The target is a DUF4168 domain-containing protein from Fragilariophycidae, possibly a single domain of it.

Target sequence: MEQAYLYRMASTLDMDRIPLVEDPASEKMLKATRGERMKMFCQSMKEIQQLQADHMKKLQRSLHVRRLPDGVNLSDPNVMPFLSPKVRAVVEAFPLQAEEIIKKHGLDSDEFQQMLDRAKGNMVFRHRVDKYMKEV

Starting minibinder sequence: SEARRVLKEARKTAKKTGSESLENIANVLELFIDEYEEDGGEDDEVRELLSRFLAFVKSSIEKAEKQ

Modelled complex:
Amino acid sequence: MEQAYLYRMASTLDMDRIPLVEDPASEKMLKATRGERMKMFCQSMKEIQQLQADHMKKLQRSLHVRRLPDGVNLSDPNVMPFLSPKVRAVVEAFPLQAEEIIKKHGLDSDEFQQMLDRAKGNMVFRHRVDKYMKEV
Amino acid sequence: SEARRVLKEARKTAKKTGSESLENIANVLELFIDEYEEDGGEDDEVRELLSRFLAFVKSSIEKAEKQ
């Protein structure tokens, strides 16, 4: 379960590693307790999971397939020229929409990424994330 | 069948050379093969897409082997 989340997020977010102009941290995040940051993270994760599912459905319909192979990356510059404009738009929109969700809940992208990386490498933290995900 | 032979070759070459780009190109080729097979080979646009991408994959294999 946890690896499936992290795998899908890592694949999508790898294409978003291109540095953007750094946003200043919100006062809400700076004043947040660790528990409040956990809630912000889990709320963001839950909405991003739904966004990813919606993206997958759009890709499946646009490509006329019932499923996509594991590990495929449609954001690869070598692949993008072979994508229809509709598919290309879906691929390009995901990272921007994910960033908007993160900011909506009060985190900046750096803090979200740090917590995501921590959940990948720390079983105790991942277990806490899983418990919070059930509550939000 | 030719498309799946090229897919196997692309994956073999990606593993041999360590090319992450070729590995992903192979995964996308598998996607386009799946689209073609689920279509049953009847849609000209699906078939043409597979054909064009297959040519690109063959070129990418050769490029990776020369590096």
């Amino acid at each position: 379960m946890e690896q499936a989340y992290l795998y899908r997020m890592a694949s999508t977010l790898d294409m978003d590693r291109i540095p953007l102009v750094e946003d200043p941290a919100s006062e809400k995040m700076l004043k947040a307790t660790r528990g409040e940051r956990m809630k912000m993270f889990c709320q963001s994760m839950k909405e991003i999971q739904q966004l990813q599912a919606d993206h997958m459905k759009k890709l499946q319909r646009s490509l006329h397939v019932r499923r996509l192979p594991d590990g495929v990356n449609l954001s690869d510059p070598n692949v993008m020229p072979f994508l229809s404009p509709k598919v290309r738009a879906v691929v390009e929109a995901f990272p921007l929409q994910a960033e908007e969700i993160i900011k909506k809940h009060g985190l900046d992208s750096d803090e979200f990424q740090q917590m995501l990386d921590r959940a990948k490498g720390n079983m105790v933290f991942r277990h806490r994330v899983d418990k919070y995900m059930k509550e939000v | 069948s030719e498309a799946r032979r090229v897919l196997k070759e692309a994956r073999k070459t990606a593993k041999k050379t360590g090319s992450e780009s070729l590995e992903n190109i192979a995964n996308v080729l598998e996607l386009f093969i799946d689209e073609y097979e689920e279509d049953g080979g009847e849609d000209d646009e699906v078939r043409e897409l597979l054909s064009r991408f297959l040519a690109f994959v063959k070129s990418s294999i050769e490029k990776a082997e020369k590096q």

All structures and effects described here come from computational prediction, and none has been measured.

## Mutant 1: L31W/F56M

The baseline, meaning the best design so far, is at first the starting sequence. Leu31, in the binder's second helix, packs against target Leu63, Val65, Leu68 and Pro69, while Phe56, in its third helix, rests on target Asn78 and Phe82. The mutant is a far poorer predicted binder, with no reliable placement on the target. Tryptophan may be too bulky and methionine may lack a useful flat face, but the two effects cannot be separated.

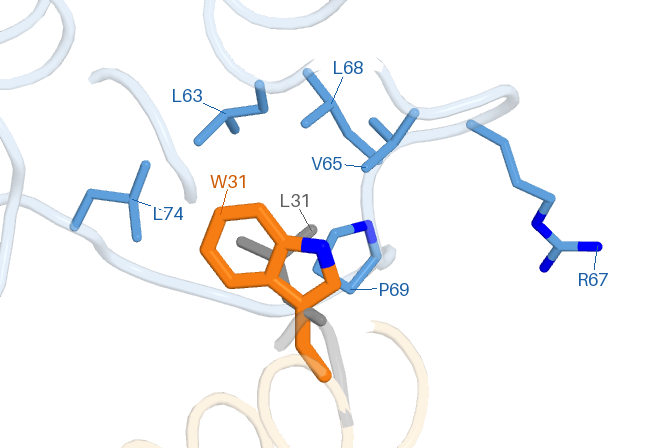
L31W near target Leu63, Val65, Leu68 and Pro69, with the old side chain gray, the new one orange and target residues blue. In every panel, a dashed line is a polar contact in that particular model; the text follows the consensus of the predictions, so the two can differ.

## Mutant 2: F56L

Binder Phe56, which lies against target Asn78 and Phe82, becomes leucine. This gives a poorer predicted binder, and its docking is uncertain. Leucine is still hydrophobic, so the loss suggests that the ring's size or shape matters, perhaps for aromatic contact with Phe82.

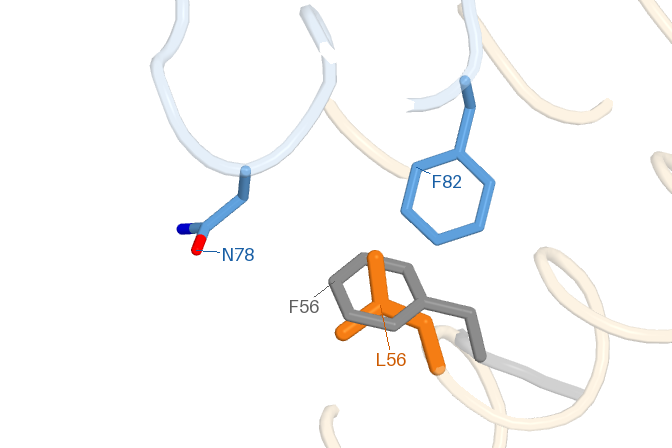
F56L beside target Asn78 and Phe82.

## Mutant 3: E38A/R52E

Both binder residues lie at the interface's edge, Glu38 grazing target His64 and Arg66, and Arg52 grazing target Phe82. The pair of changes yields a poorer predicted binder. Ala38 just reaches His64, Glu52 stays marginally in touch with Phe82, and binder Val28 loses its contact with target Val72. Removing an acid near Arg66 could be costly, as could reversing the charge at position 52, but neither is tested alone.

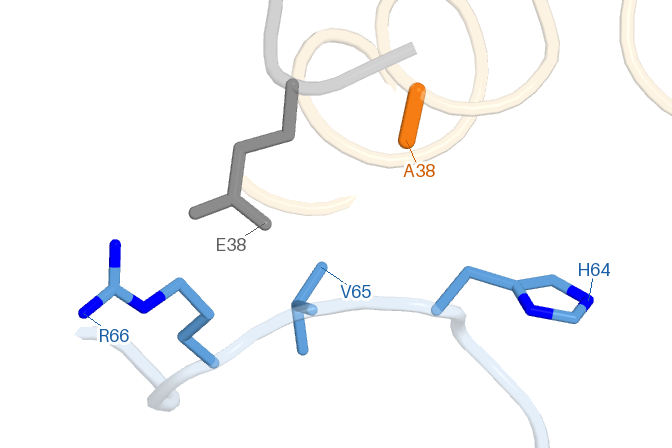
E38A near target His64, Val65 and Arg66.

## Mutant 4: N24D

Asn24, in the binder's second helix, packs on target Asn73 and hydrogen-bonds to its backbone and to target Asp76. With aspartate here, the design is a far poorer predicted binder and has no dependable bound arrangement. Aspartate keeps the shape of asparagine, but its side chain cannot donate a hydrogen bond and brings negative charge close to Asp76. Both differences probably hurt.

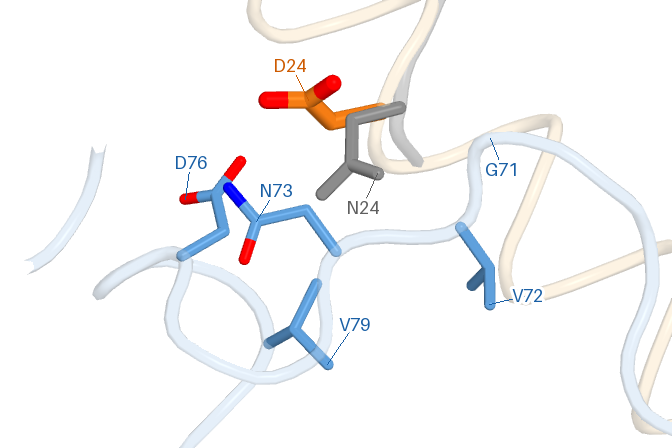
N24D, overlaid on the earlier design's pose, with target Val72, Asn73 and Asp76.

## Mutant 5: F53L

Phe53, in the binder's third helix, packs against target Phe82. Replacing it with leucine makes a poorer predicted binder, whose position on the target is unresolved. As at position 56, a smaller aliphatic side chain seems an incomplete substitute for a ring beside Phe82.

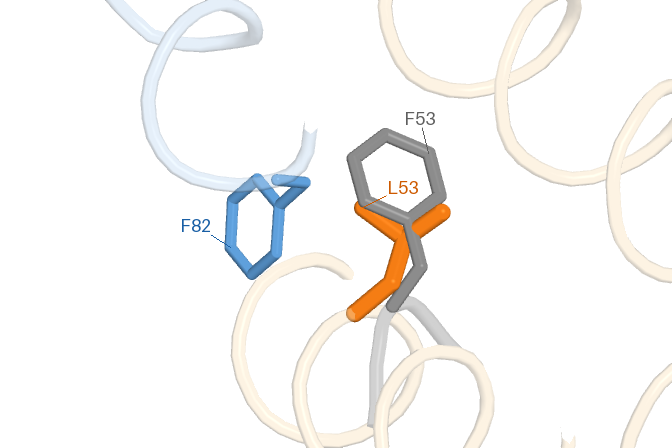
F53L beside target Phe82.

## Mutant 6: N27V/V28L

These neighbours in the binder's second helix both touch target Val72, and Val28 also meets target Val79. The double mutant is a much poorer predicted binder, and no convincing complex emerges. Leucine may crowd the space that valine fills at position 28, or valine may be a bad replacement for the polar amide at position 27. Either change could be responsible.

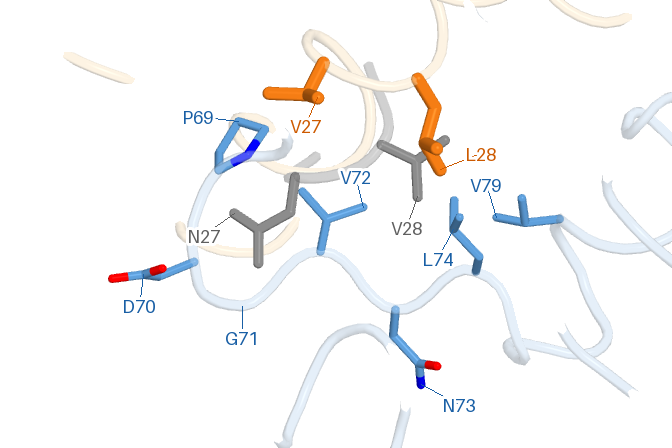
N27V/V28L near target Pro69, Val72, Asn73 and Val79.

## Mutant 7: L31K/F32V

Binder Leu31 sits among target Leu63, Val65, Leu68 and Pro69, and binder Phe32 leans on target Phe82. Together the changes produce a far poorer predicted binder that cannot be placed with confidence. Lysine brings a charge to a nonpolar patch, and valine removes a ring next to Phe82. Both are plausible costs, and their shares are unknown.

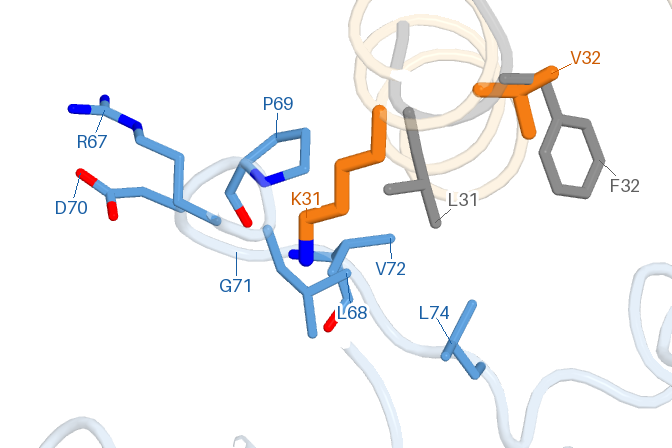
L31K/F32V, overlaid on the earlier design's pose, near target Leu68, Pro69, Val72 and Leu74.

## Mutant 8: S21G

Ser21, early in the binder's second helix, only brushes target Asp76 and Asn78. The glycine mutant is about as good a predicted binder as the baseline and is not carried forward. Gly21 makes no consistent contact, and binder Glu30 no longer packs on target Pro69. The serine appears to contribute little in this design.

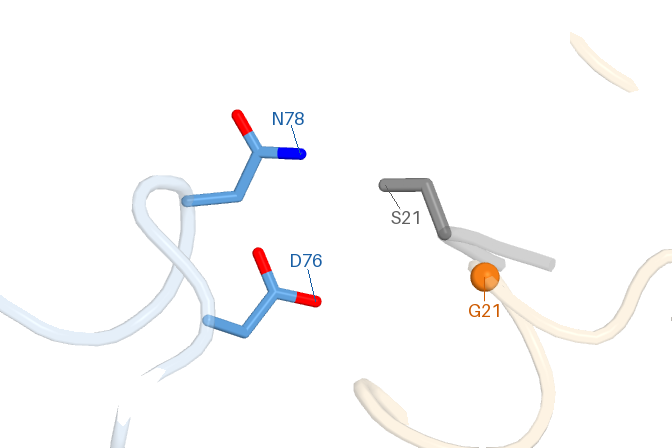
S21G near target Asp76 and Asn78.

## Mutant 9: D34E

Binder Asp34 has only glancing contact with target Val65 and Pro69. Lengthening it to glutamate leaves a comparable predicted binder, so the baseline stands. Glu34 skims target Val65 and Arg67 without forming a salt bridge, which suggests that the exact length of this peripheral acid is unimportant.

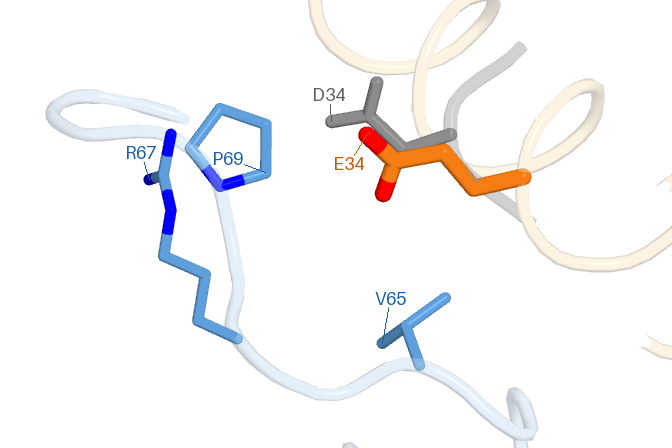
D34E near target Val65, Arg67 and Pro69.

## Mutant 10: E30I

Glu30, in the binder's second helix, lies against target Pro69. Isoleucine here gives a far poorer predicted binder, without a well-defined binding mode. A hydrophobic residue might seem a natural partner for proline, and the contacts do not explain the loss. Possibly this position needs a flexible side chain whose polar tip can stay in water.

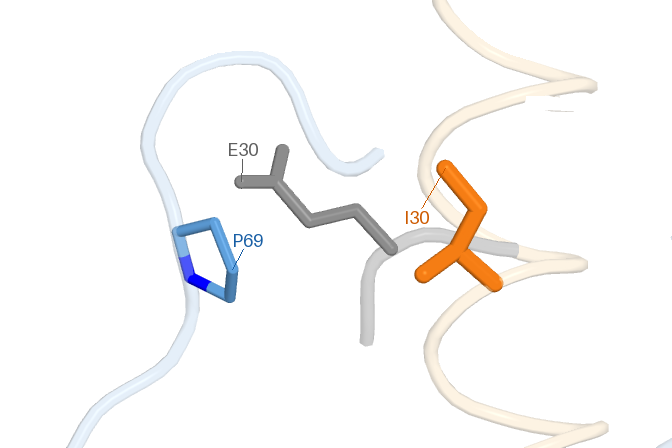
E30I beside target Pro69.

## Mutant 11: S21A/L31R

Binder Ser21 is in faint contact with target Asp76 and Asn78, whereas binder Leu31 is packed against target Leu63, Val65, Leu68 and Pro69. This combination is a much poorer predicted binder, and its placement is unreliable. Since position 21 tolerates glycine, suspicion falls on the long, charged arginine in a hydrophobic site, although that change is not tested by itself.

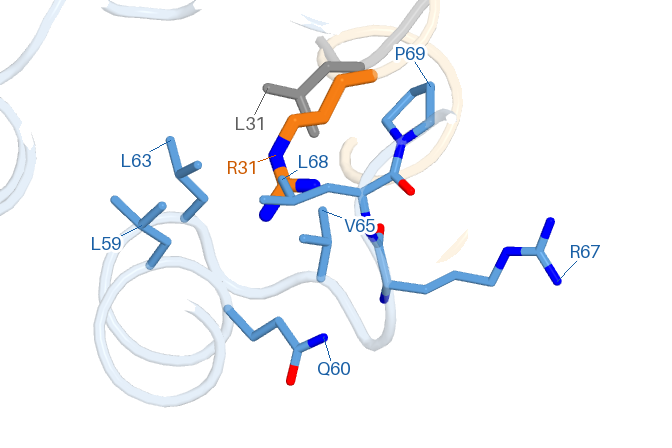
L31R, overlaid on the earlier design's pose, near target Leu63, Val65, Leu68 and Pro69.

## Mutant 12: L31I

Binder Leu31, in contact with target Leu63, Val65, Leu68 and Pro69, is exchanged for its isomer isoleucine. The result is a better predicted binder, and it becomes the baseline. Ile31 keeps Leu63, Leu68 and Pro69, and trades Val65 for target Val72. Nearby, binder Asn27 gains contact with Pro69, while binder Glu30 loses it and binder Val28 parts from Val72. Size and hydrophobicity are unchanged, so branching closer to the backbone probably fits this target loop more snugly.

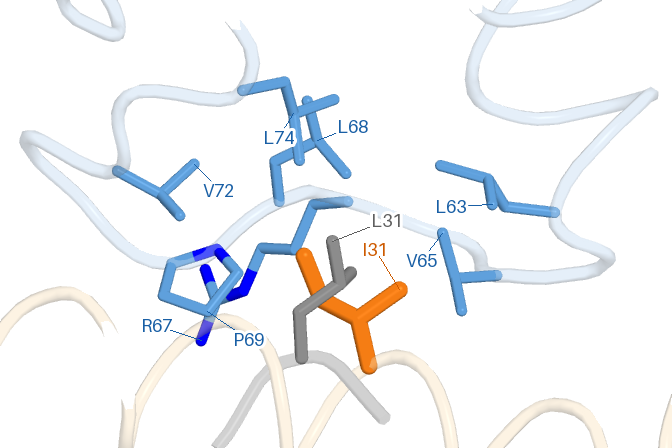
L31I among target Leu63, Val65, Leu68, Pro69 and Val72.

## Mutant 13: E35R

In the new baseline, Glu35 of the binder's second helix packs on target Leu63. Reversing its charge makes a better predicted binder, and Arg35 is carried forward with Ile31. The arginine packs against target His64 instead, with no salt bridge. The gain may come from that contact or from taking a carboxylate away from the nonpolar Leu63 and its backbone carbonyl.

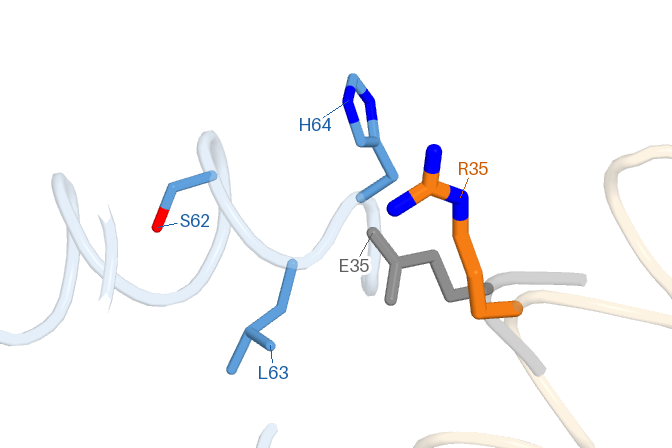
E35R near target Ser62, Leu63 and His64.

## Mutant 14: N24Q

Binder Asn24 still packs on target Asn73, with hydrogen bonds to that residue's backbone and to target Asp76. Glutamine in its place gives a far poorer predicted binder. Gln24 loses these hydrogen bonds and only grazes target Gly71 and Asn73. The extra methylene probably pushes the amide out of register. Taken with N24D, this suggests that the site needs both the chemistry and the length of asparagine.

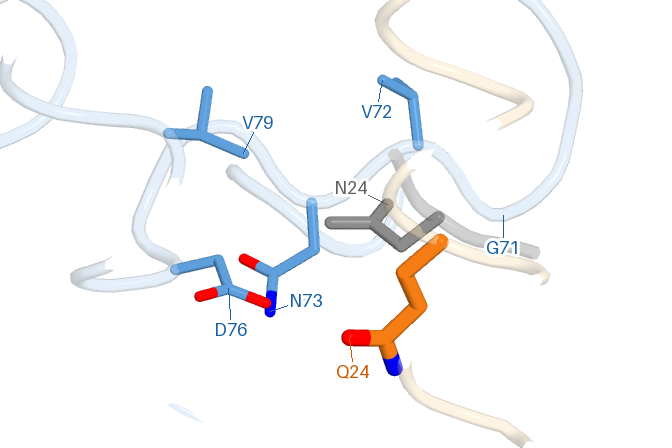
N24Q near target Gly71, Asn73 and Asp76.

## Mutant 15: R35Q

Binder Arg35, which rests on target His64, becomes a neutral glutamine. The mutant is neither a clearly better nor a clearly poorer predicted binder, and arginine stays. Gln35 hydrogen-bonds to the backbone of target Leu63, while binder Ile31 loses its packing on that residue. Positive charge thus seems dispensable, and the earlier gain may owe more to removing the acid.

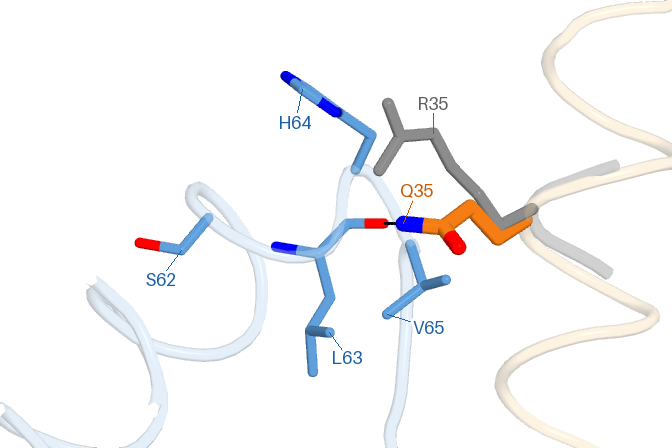
R35Q near target Leu63, His64 and Val65.

## Mutant 16: N24D

This change returns on the baseline carrying Ile31 and Arg35, where binder Asn24 retains its hydrogen bonds to the target's Asn73 backbone and Asp76. Again the mutant is a far poorer predicted binder with no trustworthy docking. The gains elsewhere apparently cannot offset a lost hydrogen-bond donor and a likely repulsion from Asp76.

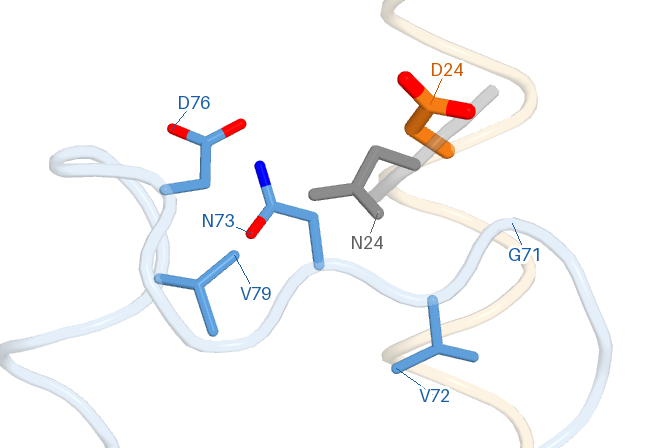
N24D near target Val72, Asn73 and Asp76.

## Mutant 17: V28T/L49H

Val28, in the binder's second helix, packs on target Val79, and Leu49, in its third, packs on target Phe82. The double mutant is a better predicted binder, and both changes join the baseline. Thr28, close to valine in shape, keeps the Val79 contact, and His49 hydrogen-bonds to the backbone of Phe82. Elsewhere, binder Ser21 gains a hydrogen bond to target Asn78, binder Ile25 packs on Asn78, and binder Ile31 meets target Val65. The histidine's bond and a subtle reseating of the second helix may both help, but neither change can be credited alone.

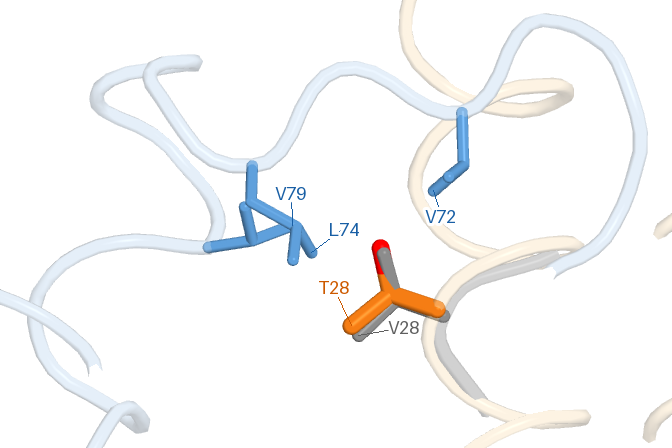
V28T near target Val72, Leu74 and Val79.

## Mutant 18: T28F

Binder Thr28, a small residue against target Val79, is enlarged to phenylalanine. A far poorer predicted binder results. The ring reaches target Val72, Asn73, Leu74, Val79 and Leu83, but other binder residues lose their partners: Ile25 leaves Asn78, Glu30 leaves Pro69 and Ile31 leaves Leu63. The bulky side chain probably wedges the helix away from the target, so wider contact at one position comes at the expense of the overall fit.

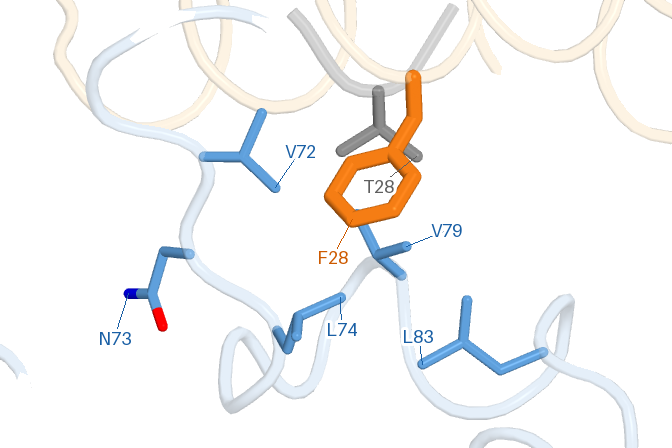
T28F among target Val72, Asn73, Leu74, Val79 and Leu83.

## Mutant 19: F56L

Binder Phe56 continues to pack on target Asn78 and Phe82, and leucine is now tried on the current baseline. As before, it gives a poorer predicted binder. Leu56 holds on to Phe82 but no longer reaches Asn78, and binder Phe53 loses a contact with target Val79. The larger ring seems to span this surface and support its neighbour's packing in a way leucine does not.

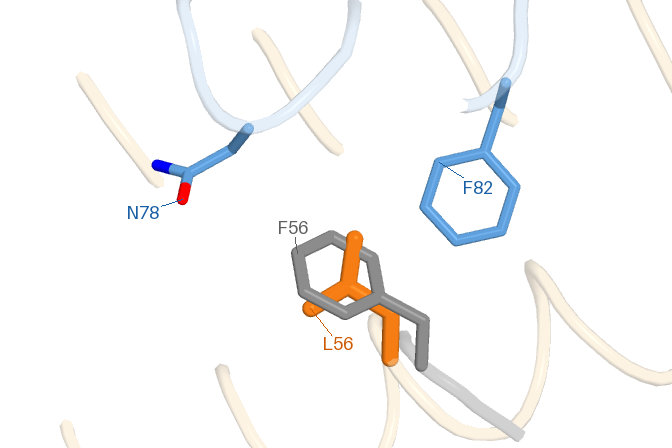
F56L beside target Asn78 and Phe82.

## The final design and what the target favors

The best design is mutant 17, which carries V28T/L31I/E35R/L49H. It is a far better predicted binder than the starting design, and its interface is modelled with confidence.

Final sequence: SEARRVLKEARKTAKKTGSESLENIANTLEIFIDRYEEDGGEDDEVREHLSRFLAFVKSSIEKAEKQ

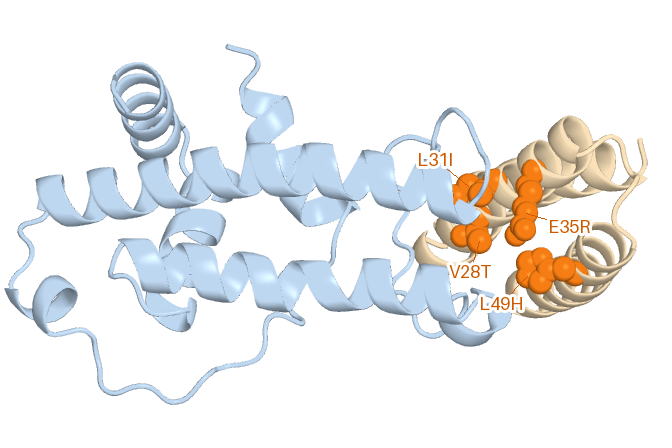
The whole final complex, with the target pale blue, the binder pale orange and the side chains that differ from the start as orange spheres.

The predictions favor a binder whose second helix fits closely along the mostly looped stretch from target Leu63 to Val79, with aromatic residues gathered around target Phe82. Binder position 24 calls for asparagine, which hydrogen-bonds to the target's Asn73 backbone and Asp76. Position 31 does best with isoleucine, set among target Leu63, Val65, Leu68, Pro69 and Val72, and position 28 suits a small branched residue, threonine or valine, against target Val79. Phenylalanine is preferred to leucine at positions 53 and 56. Binder Phe32 also packs on Phe82, and His49 bonds to its backbone, though neither is tested in isolation.

Toward the edge, the predictions favor arginine or glutamine over glutamate at binder position 35, and glutamate over isoleucine at position 30. Binder Glu38 forms a salt bridge with target Arg66 in the final model and is probably worth keeping. Positions 21 and 34 tolerate modest changes in the starting design, although Ser21 later bonds to target Asn78.

The predictions weigh against an acid or a longer amide at position 24, bulk at position 28, and loss of the rings at positions 53 and 56. Very large or charged residues at position 31 also look unfavorable, though that evidence comes only from double mutants.